Scientist: The surface this nanobody covers, on a universal stress protein, is a largely hydrophobic helical patch bordered by histidine-bearing loops.

The target is: MLKILLAVDGSENSLRAAAYIIKRASAAKDAHEVQLLNVQHPLHGDISAFVGSAQVKQYHHDEGMKAIAKARTMLEQAGIAHQYHLFVGDPASTVVRCAREWGCDEIAVGTQGHTAIANLFLGSVSSKIVSLSDVPVLLVK

The starting nanobody is: QVQLVESGGGLVQAGGSLRLSCAASGSTISILTTGWYRQAPGKQRELVAAILRNGLKLYADSVKGRFTLSRDNAKNTVYLQMNSLKPEDTAVYYCNVYGETEYWGQGTQVTVSS

The predicted pose of the binder on its target:
């Protein structure tokens, strides 16, 4: 059983990472299990003060579900065993912590996310994951 | 990285209207939370209105019904339509976007004369 943490934000790079993991799992003899993860950055404190905690939680839930929707559909259609998880916090440290806590063998991420500005370097979240990870990190372009 | 350019401020008589614009470059504004703040002389900066990534619009009680947010994703711009302006609305208005980090515009002056 190979346990993969797949972190996605709904960007094209994150979806290509999902596609690659599905291709690998479909061709492999060993069972794959995917832990599909999205981490939402917290709302600004001033904005959180305008809304109640229930509305903040609903907002993050809805945004997280949107971020994983395509990857989740891809995994379901490919018949790949998976669970999804939504967190609010620092994306890189949360990904690495979850990989450790869940005993993941590998982390898979896109090279850049939604907020990529320069087309020549690794995104800041992906770079930090590589720096912090205790397990192999698969970076998909 | 992200640059914000505010425009649309000026002098207007009480009861009048202005539309403020916040144009973003270096990131897509529809994936960021955008807030309008204002600061009157001698006062603390206060959040006036915000639009979240999902399009949810929030307004301070002092401006509800008079101010309206909109977002034009094609122009990467957020607008604050300010109607029924009062002298109490006189302030420097700042655009703020919030994501992994926080960015501010330079501010645009709004002056409402009686």
């Amino acid at each position: 059983m190979l346990k993969i943490l797949l972190a996605v934000d709904g960007s094209e790079n994150s979806l290509r990472a999902a596609a690659y993991i599905i291709k690998r799992a479909s061709a492999a003899k060993d069972a794959h299990e995917v832990q599909l993860l999205n981490v939402q950055h917290p709302l600004h404190g001033d904005i959180s003060a305008f809304v109640g905690s229930a509305q903040v939680k609903q907002y993050h839930h809805d945004e997280g579900m949107k971020a994983i929707a395509k990857a989740r559909t891809m995994l379901e259609q490919a018949g790949i065993a998976h669970q999804y998880h939504l967190f609010v916090g620092d994306p890189a440290s949360t990904v690495v912590r979850c990989a450790r806590e869940w005993g993941c063998d590998e982390i898979a991420v896109g090279t850049q996310g939604h907020t990529a500005i320069a087309n020549l370097f690794l995104g800041s979240v992906s770079s930090k994951i590589v720096s912090l990870s205790d397990v192999p990190v698969l970076l998909v372009k | 990285q992200v640059q914000l350019v505010e425009s649309g401020g000026g002098l207007v008589q009480a009861g009048g209207s202005l539309r403020l614009s916040c144009a973003a470059s270096g990131s897509t504004i529809s994936i960021l939370t955008t807030g309008w703040y204002r600061q009157a002389p001698g006062k603390q900066r206060e959040l006036v209105a915000a639009i979240l990534r999902n399009g949810l619009k929030l307004y301070a009680d002092s401006v509800k019904g008079r101010f309206t947010l909109s977002r034009d994703n094609a122009k990467n711009t957020v607008y604050l339509q300010m109607n029924s302006l009062k002298p109490e609305d006189t302030a420097v208005y700042y655009c703020n976007v919030y994501g992994e980090t926080e960015y501010w515009g330079q501010g645009t002056q709004v002056t409402v004369s009686s």

Colleague: Every structure and every effect on binding here is computed rather than measured. Nanobody numbering runs sequentially along the chain.

Scientist: What does I31T/T33H do in the nanobody's CDR1?

Colleague: I31 rests against target H114, while T33 grazes target L43, I47 and Y59. Predicted binding is essentially unchanged, so the start remains the running best. H33 meets target L43 and Y59, but T31 has no steady partner and nanobody Y98 loses target L43. Gains and losses may cancel.

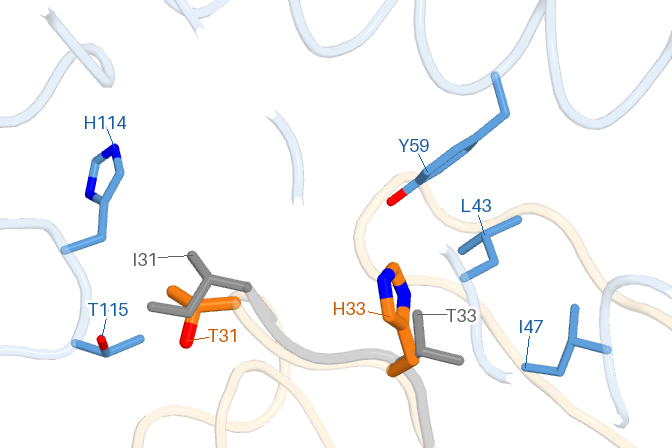
I31T/T33H near target L43, Y59 and H114, with old side chains gray, new ones orange and target residues blue. Each close-up shows one of several predicted models, with close polar atoms joined by dashes; the text follows the consensus of the predictions, so the two can differ.

Scientist: And L52E/Y98T?

Colleague: L52 lies against target I47 and Y59, and Y98 against target L43 and H44. The modelled interaction gets much weaker. No reliable pose emerges, but a charge on a greasy patch and the loss of an aromatic ring could both hurt.

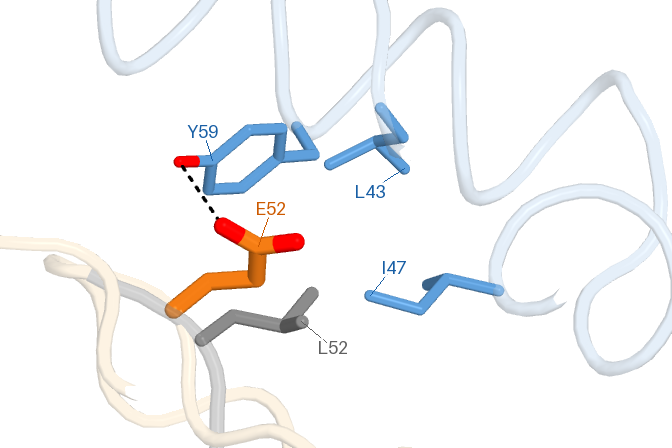
L52E beside target L43, I47 and Y59.

Scientist: What about N54S/Y98E?

Colleague: N54 touches target Y59, and Y98 covers target L43 and H44. Predicted binding is sharply reduced. The mutant's placement is uncertain, though glutamate is probably a poor cover for leucine.

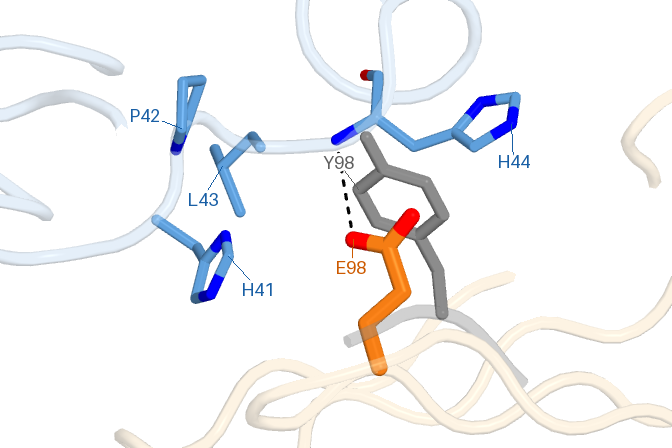
Y98E beside target H41, P42, L43 and H44.

Scientist: Suppose we add aromatics, with N54Y/E100F?

Colleague: N54 sits on target Y59, and E100 hydrogen-bonds to target S124. The pair is predicted to diminish binding greatly. Without a trustworthy pose, crowding by either ring is only a guess.

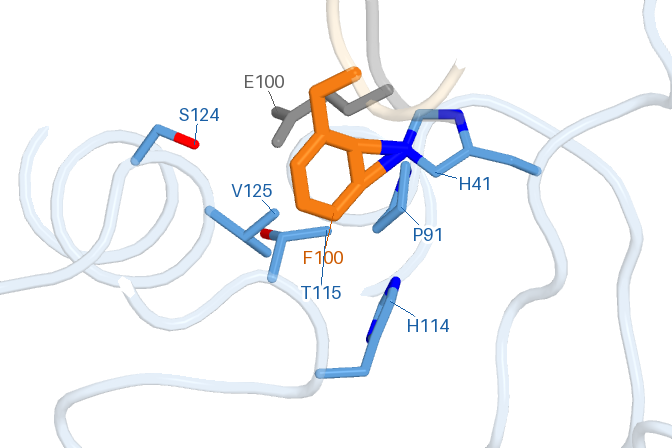
E100F near target H41, T115 and S124.

Scientist: How does A50V/N54V fare?

Colleague: A50 contacts target I47, and N54 target Y59. The modelled interaction becomes far weaker, with no dependable structure. Branched valine may fit poorly at either site.

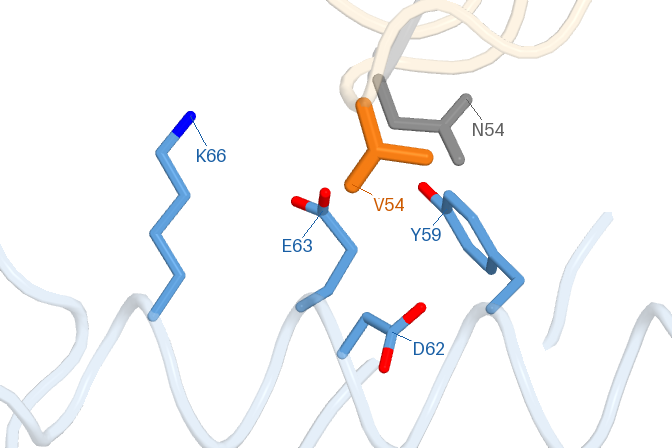
N54V near target Y59, E63 and K66.

Scientist: And N54A/Y98R?

Colleague: These replace the amide on target Y59 and the ring on target L43 and H44. Predicted binding falls steeply. The geometry is unresolved, but arginine may be no substitute for a broad aromatic face.

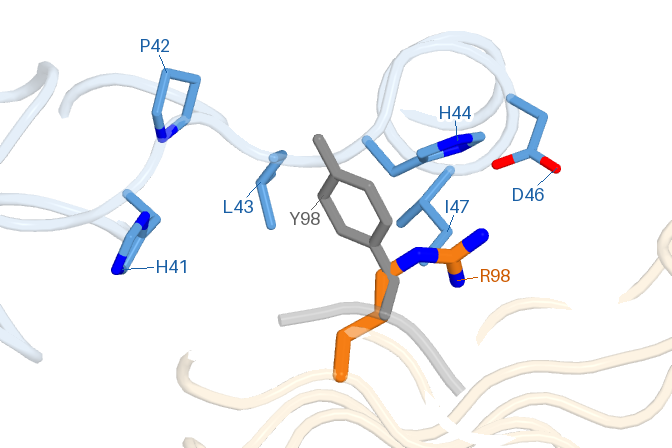
Y98R near target L43, H44 and D46.

Scientist: What happens with L52N/E102P?

Colleague: L52 covers target I47 and Y59, while E102 hydrogen-bonds to target H44. Predicted binding is greatly reduced, and no pose is convincing. Asparagine is less hydrophobic than leucine, and proline cannot supply that side-chain hydrogen bond, so either could contribute.

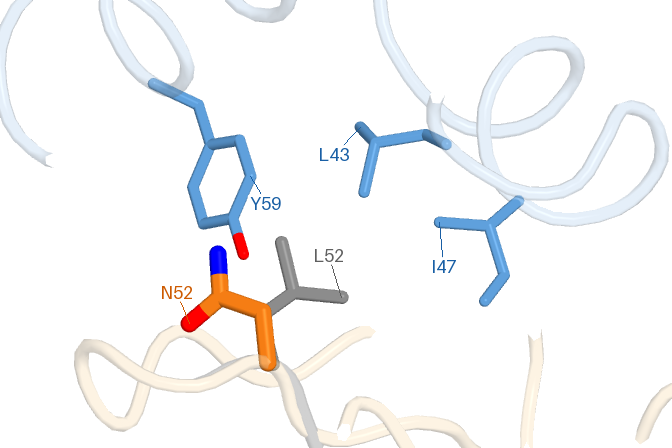
L52N laid onto the earlier design's pose, beside target L43, I47 and Y59.

Scientist: What about Y98W/E100G?

Colleague: In CDR3, Y98 lies on target L43 and H44, and E100 bonds to target S124. This is predicted to boost binding, and both mutations enter the running best. W98 keeps the tyrosine's contacts and adds a hydrogen bond to the backbone of target P42, while G100 merely skims target H41. The indole plausibly helps by combining a flat face with an NH donor, although glycine's flexibility may matter too.

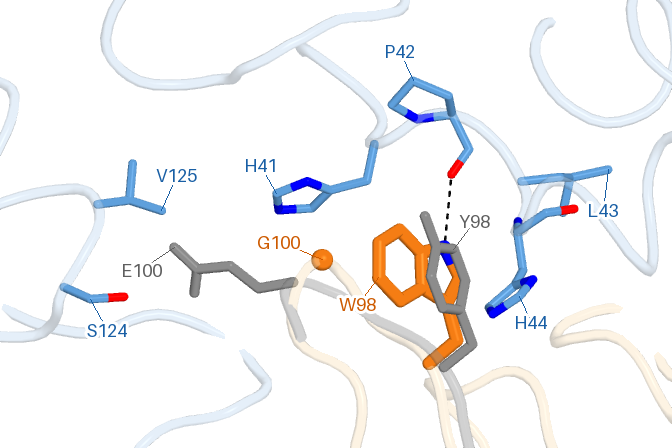
Y98W/E100G with target P42, L43, H44 and S124.

Scientist: From there, what does L52A/G100L do?

Colleague: L52 leans on target I47 and Y59, and G100 hardly reaches target H41. The modelled interaction gets much weaker, leaving the pose in doubt. Alanine may leave a gap, or leucine may crowd the loop.

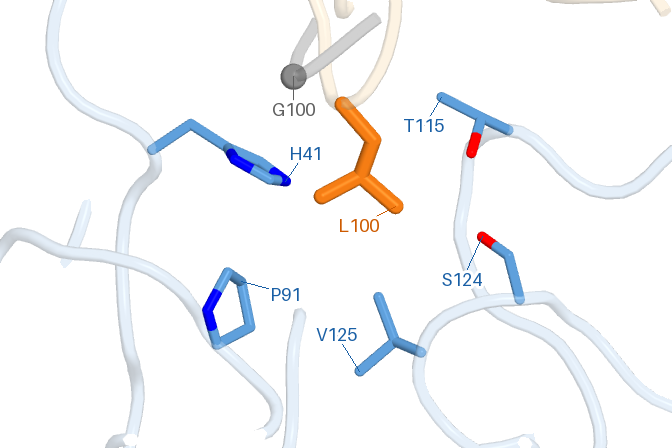
G100L laid onto the earlier design's pose, near target H41, T115 and S124.

Scientist: And the charges in S27R/N54E?

Colleague: S27 brushes target H114 and T115, and N54 rests on target Y59. Predicted binding drops sharply. R27 only grazes target T115. E54 leaves the tyrosine and forms a salt bridge with target K66, but also presses against target E63, where repulsion between like charges may outweigh that gain.

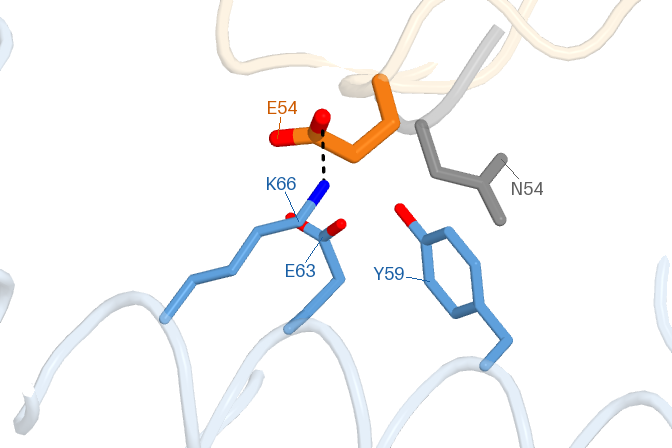
N54E with target Y59, E63 and K66.

Scientist: How about N54I/Y59W?

Colleague: N54 contacts target Y59, while the nanobody's own Y59 skims target F50. The mutations are predicted to diminish binding greatly. W59 stays peripheral, nanobody L52 gains target L43, and I54 touches target Y59 and E63. A nonpolar group against a carboxylate may be costly, but the contacts hardly explain so large a loss.

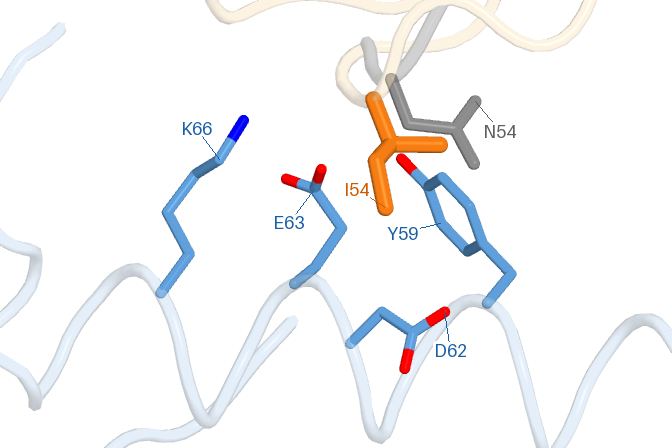
N54I near target Y59, D62, E63 and K66.

Scientist: What comes of I31Y/L52I?

Colleague: I31 meets target H114, and L52 target I47 and Y59. Predicted binding is about the same, so neither is kept. Y31 retains target H114, and I52 only target Y59. Target I47 also loses nanobody L47 and A50 but gains L58, suggesting that hydrophobic side chains can redistribute the packing.

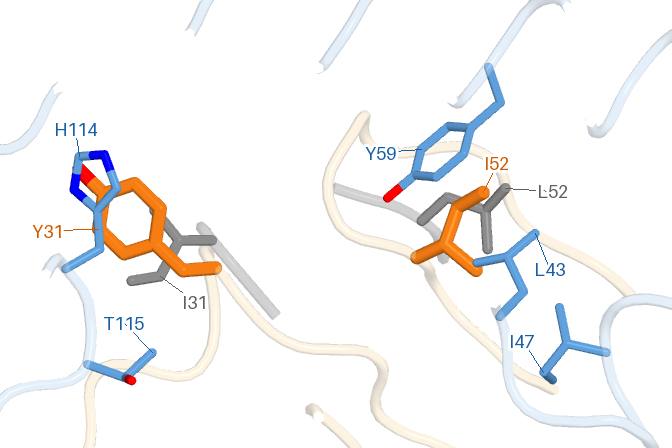
I31Y/L52I with target I47, Y59 and H114.

Scientist: And N54K/E102H?

Colleague: N54 sits against target Y59, and E102 bonds to target H44. The modelled interaction is far weaker, with no credible pose. Lysine might be repelled by target K66, or histidine might replace glutamate poorly as an acceptor.

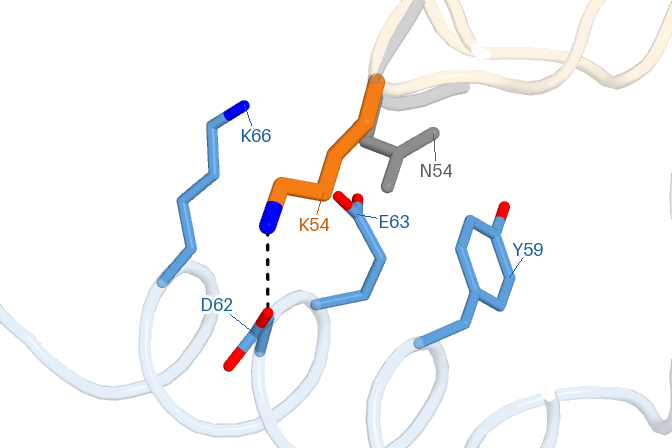
N54K near target Y59, E63 and K66.

Scientist: What does T33V/L58K do?

Colleague: In the running best, T33 contacts target I47, and L58 covers target F50 and V51. Predicted binding is improved, and both mutations are carried forward. V33 stays on target I47, while K58 preserves the leucine's contacts and hydrogen-bonds to target Q55. Nanobody A50 shifts from target I47 to F50, nanobody A60 joins it, and nanobody L52 gains target V51. Valine probably suits its nonpolar neighbour, and lysine offers a hydrocarbon stem with a polar tip, but their contributions cannot be separated.

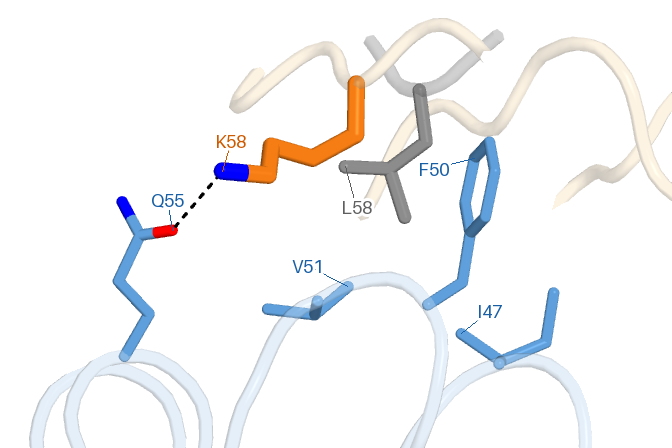
L58K with target I47, F50, V51 and Q55.

Scientist: What about G35A/A50G?

Colleague: G35 scarcely reaches target I47, and A50 now rests on target F50. The modelled interaction gets weaker. A35 adds little, and G50 only brushes the phenylalanine. Nanobody L32 gains target H41, but nanobody I31, L52 and R53 lose target H114, V51 and Y59, respectively. Removing alanine's methyl may loosen the fit.

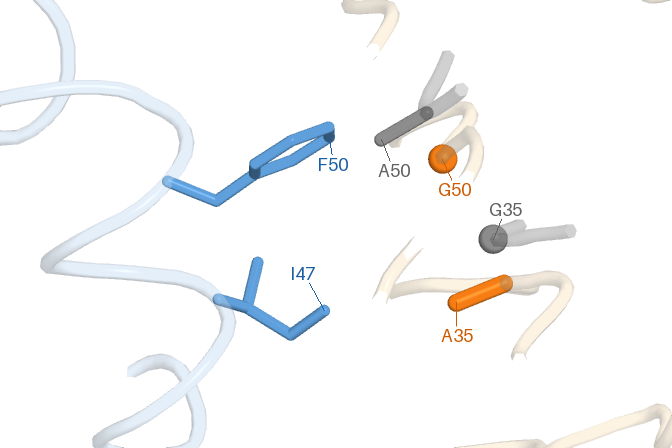
G35A/A50G beside target I47 and F50.

Scientist: And V33K/G100H?

Colleague: V33 lies against target I47, and G100 grazes target H41. Predicted binding is heavily reduced. K33 only skims target L43 and Y59, and H100 target H41 and T115. Nanobody R53 gains packing against target E63, but the contact with target H114, the bond to target Q55 and nanobody L52's contact with target V51 disappear. Lysine's charge may be unwelcome in this hydrophobic spot, though bulk at 100 is also suspect.

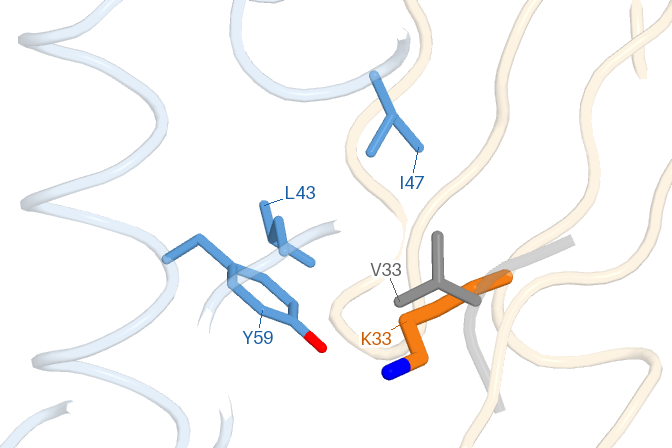
V33K near target L43, I47 and Y59.

Scientist: How does I31Y/N54Y turn out?

Colleague: I31 touches target H114, and N54 target Y59. This is predicted to diminish binding. Y31 keeps its partner, whereas Y54 moves to target E63 and K66. Since I31Y appeared in a neutral mutant, N54Y is the likelier cause.

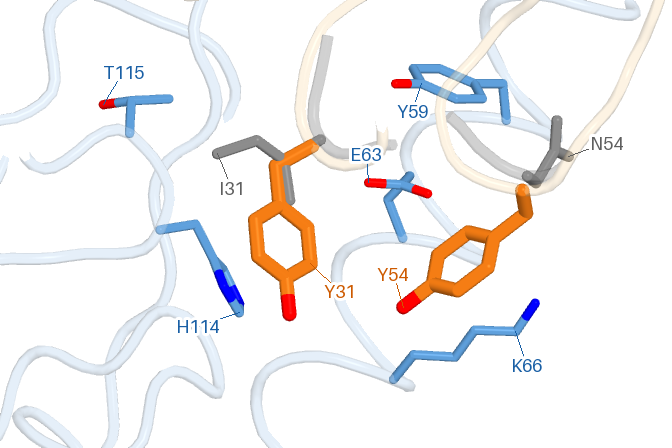
I31Y/N54Y with target Y59, E63, K66 and H114.

Scientist: And I31V/L56V?

Colleague: I31 rests on target H114, and L56 lightly touches target V51 and Q55. Predicted binding is practically unchanged, and the running best stands. V31 still reaches target H114 and V56 grazes target Q55, so trimming them apparently costs little.

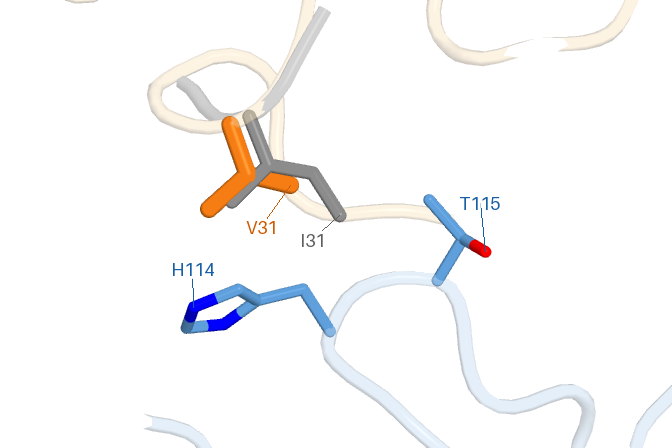
I31V beside target H114 and T115.

Scientist: Which design comes out best overall?

Colleague: The one carrying T33V/L58K/Y98W/E100G, with a confidently modelled interface and predicted binding much improved over the start.

Its sequence is: QVQLVESGGGLVQAGGSLRLSCAASGSTISILVTGWYRQAPGKQRELVAAILRNGLKKYADSVKGRFTLSRDNAKNTVYLQMNSLKPEDTAVYYCNVWGGTEYWGQGTQVTVSS

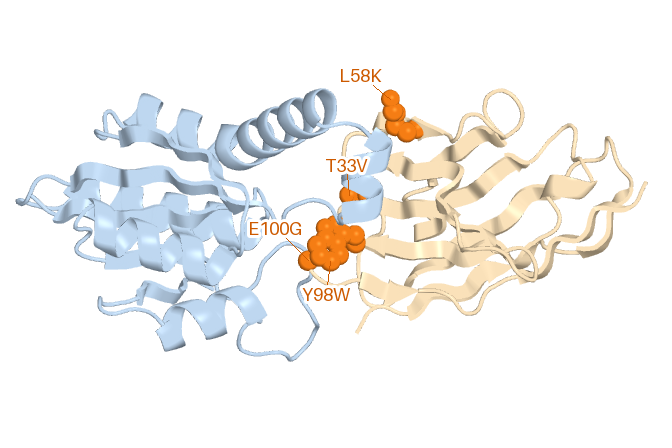
The final complex, with the target pale blue, the nanobody pale orange and side chains that differ from the start as orange spheres.

Scientist: So what does this target want from a binder?

Colleague: The predictions favor hydrophobic cover for target I47, F50, V51 and Y59, supplied by nanobody V33, L47, A50, L52 and A60. They also favor side chains that both pack and hydrogen-bond: W98 at target P42, L43 and H44, and K58 across target F50, V51 and Q55. Polar partners complete the interface, with nanobody Y37 bonding to target D46, E102 to target H44, and R53 forming a salt bridge with target E63. Nanobody position 31 seems tolerant.

Because mutations come in pairs, the cautions are inferences. Every mutant replacing nanobody N54 has weaker predicted binding, though its contacts do not fully explain why. The predictions favor keeping that asparagine, A50 and E102, and avoiding lysine at 33, small or polar residues at 52, nonaromatic residues at 98 and bulky hydrophobic or ring side chains at 100.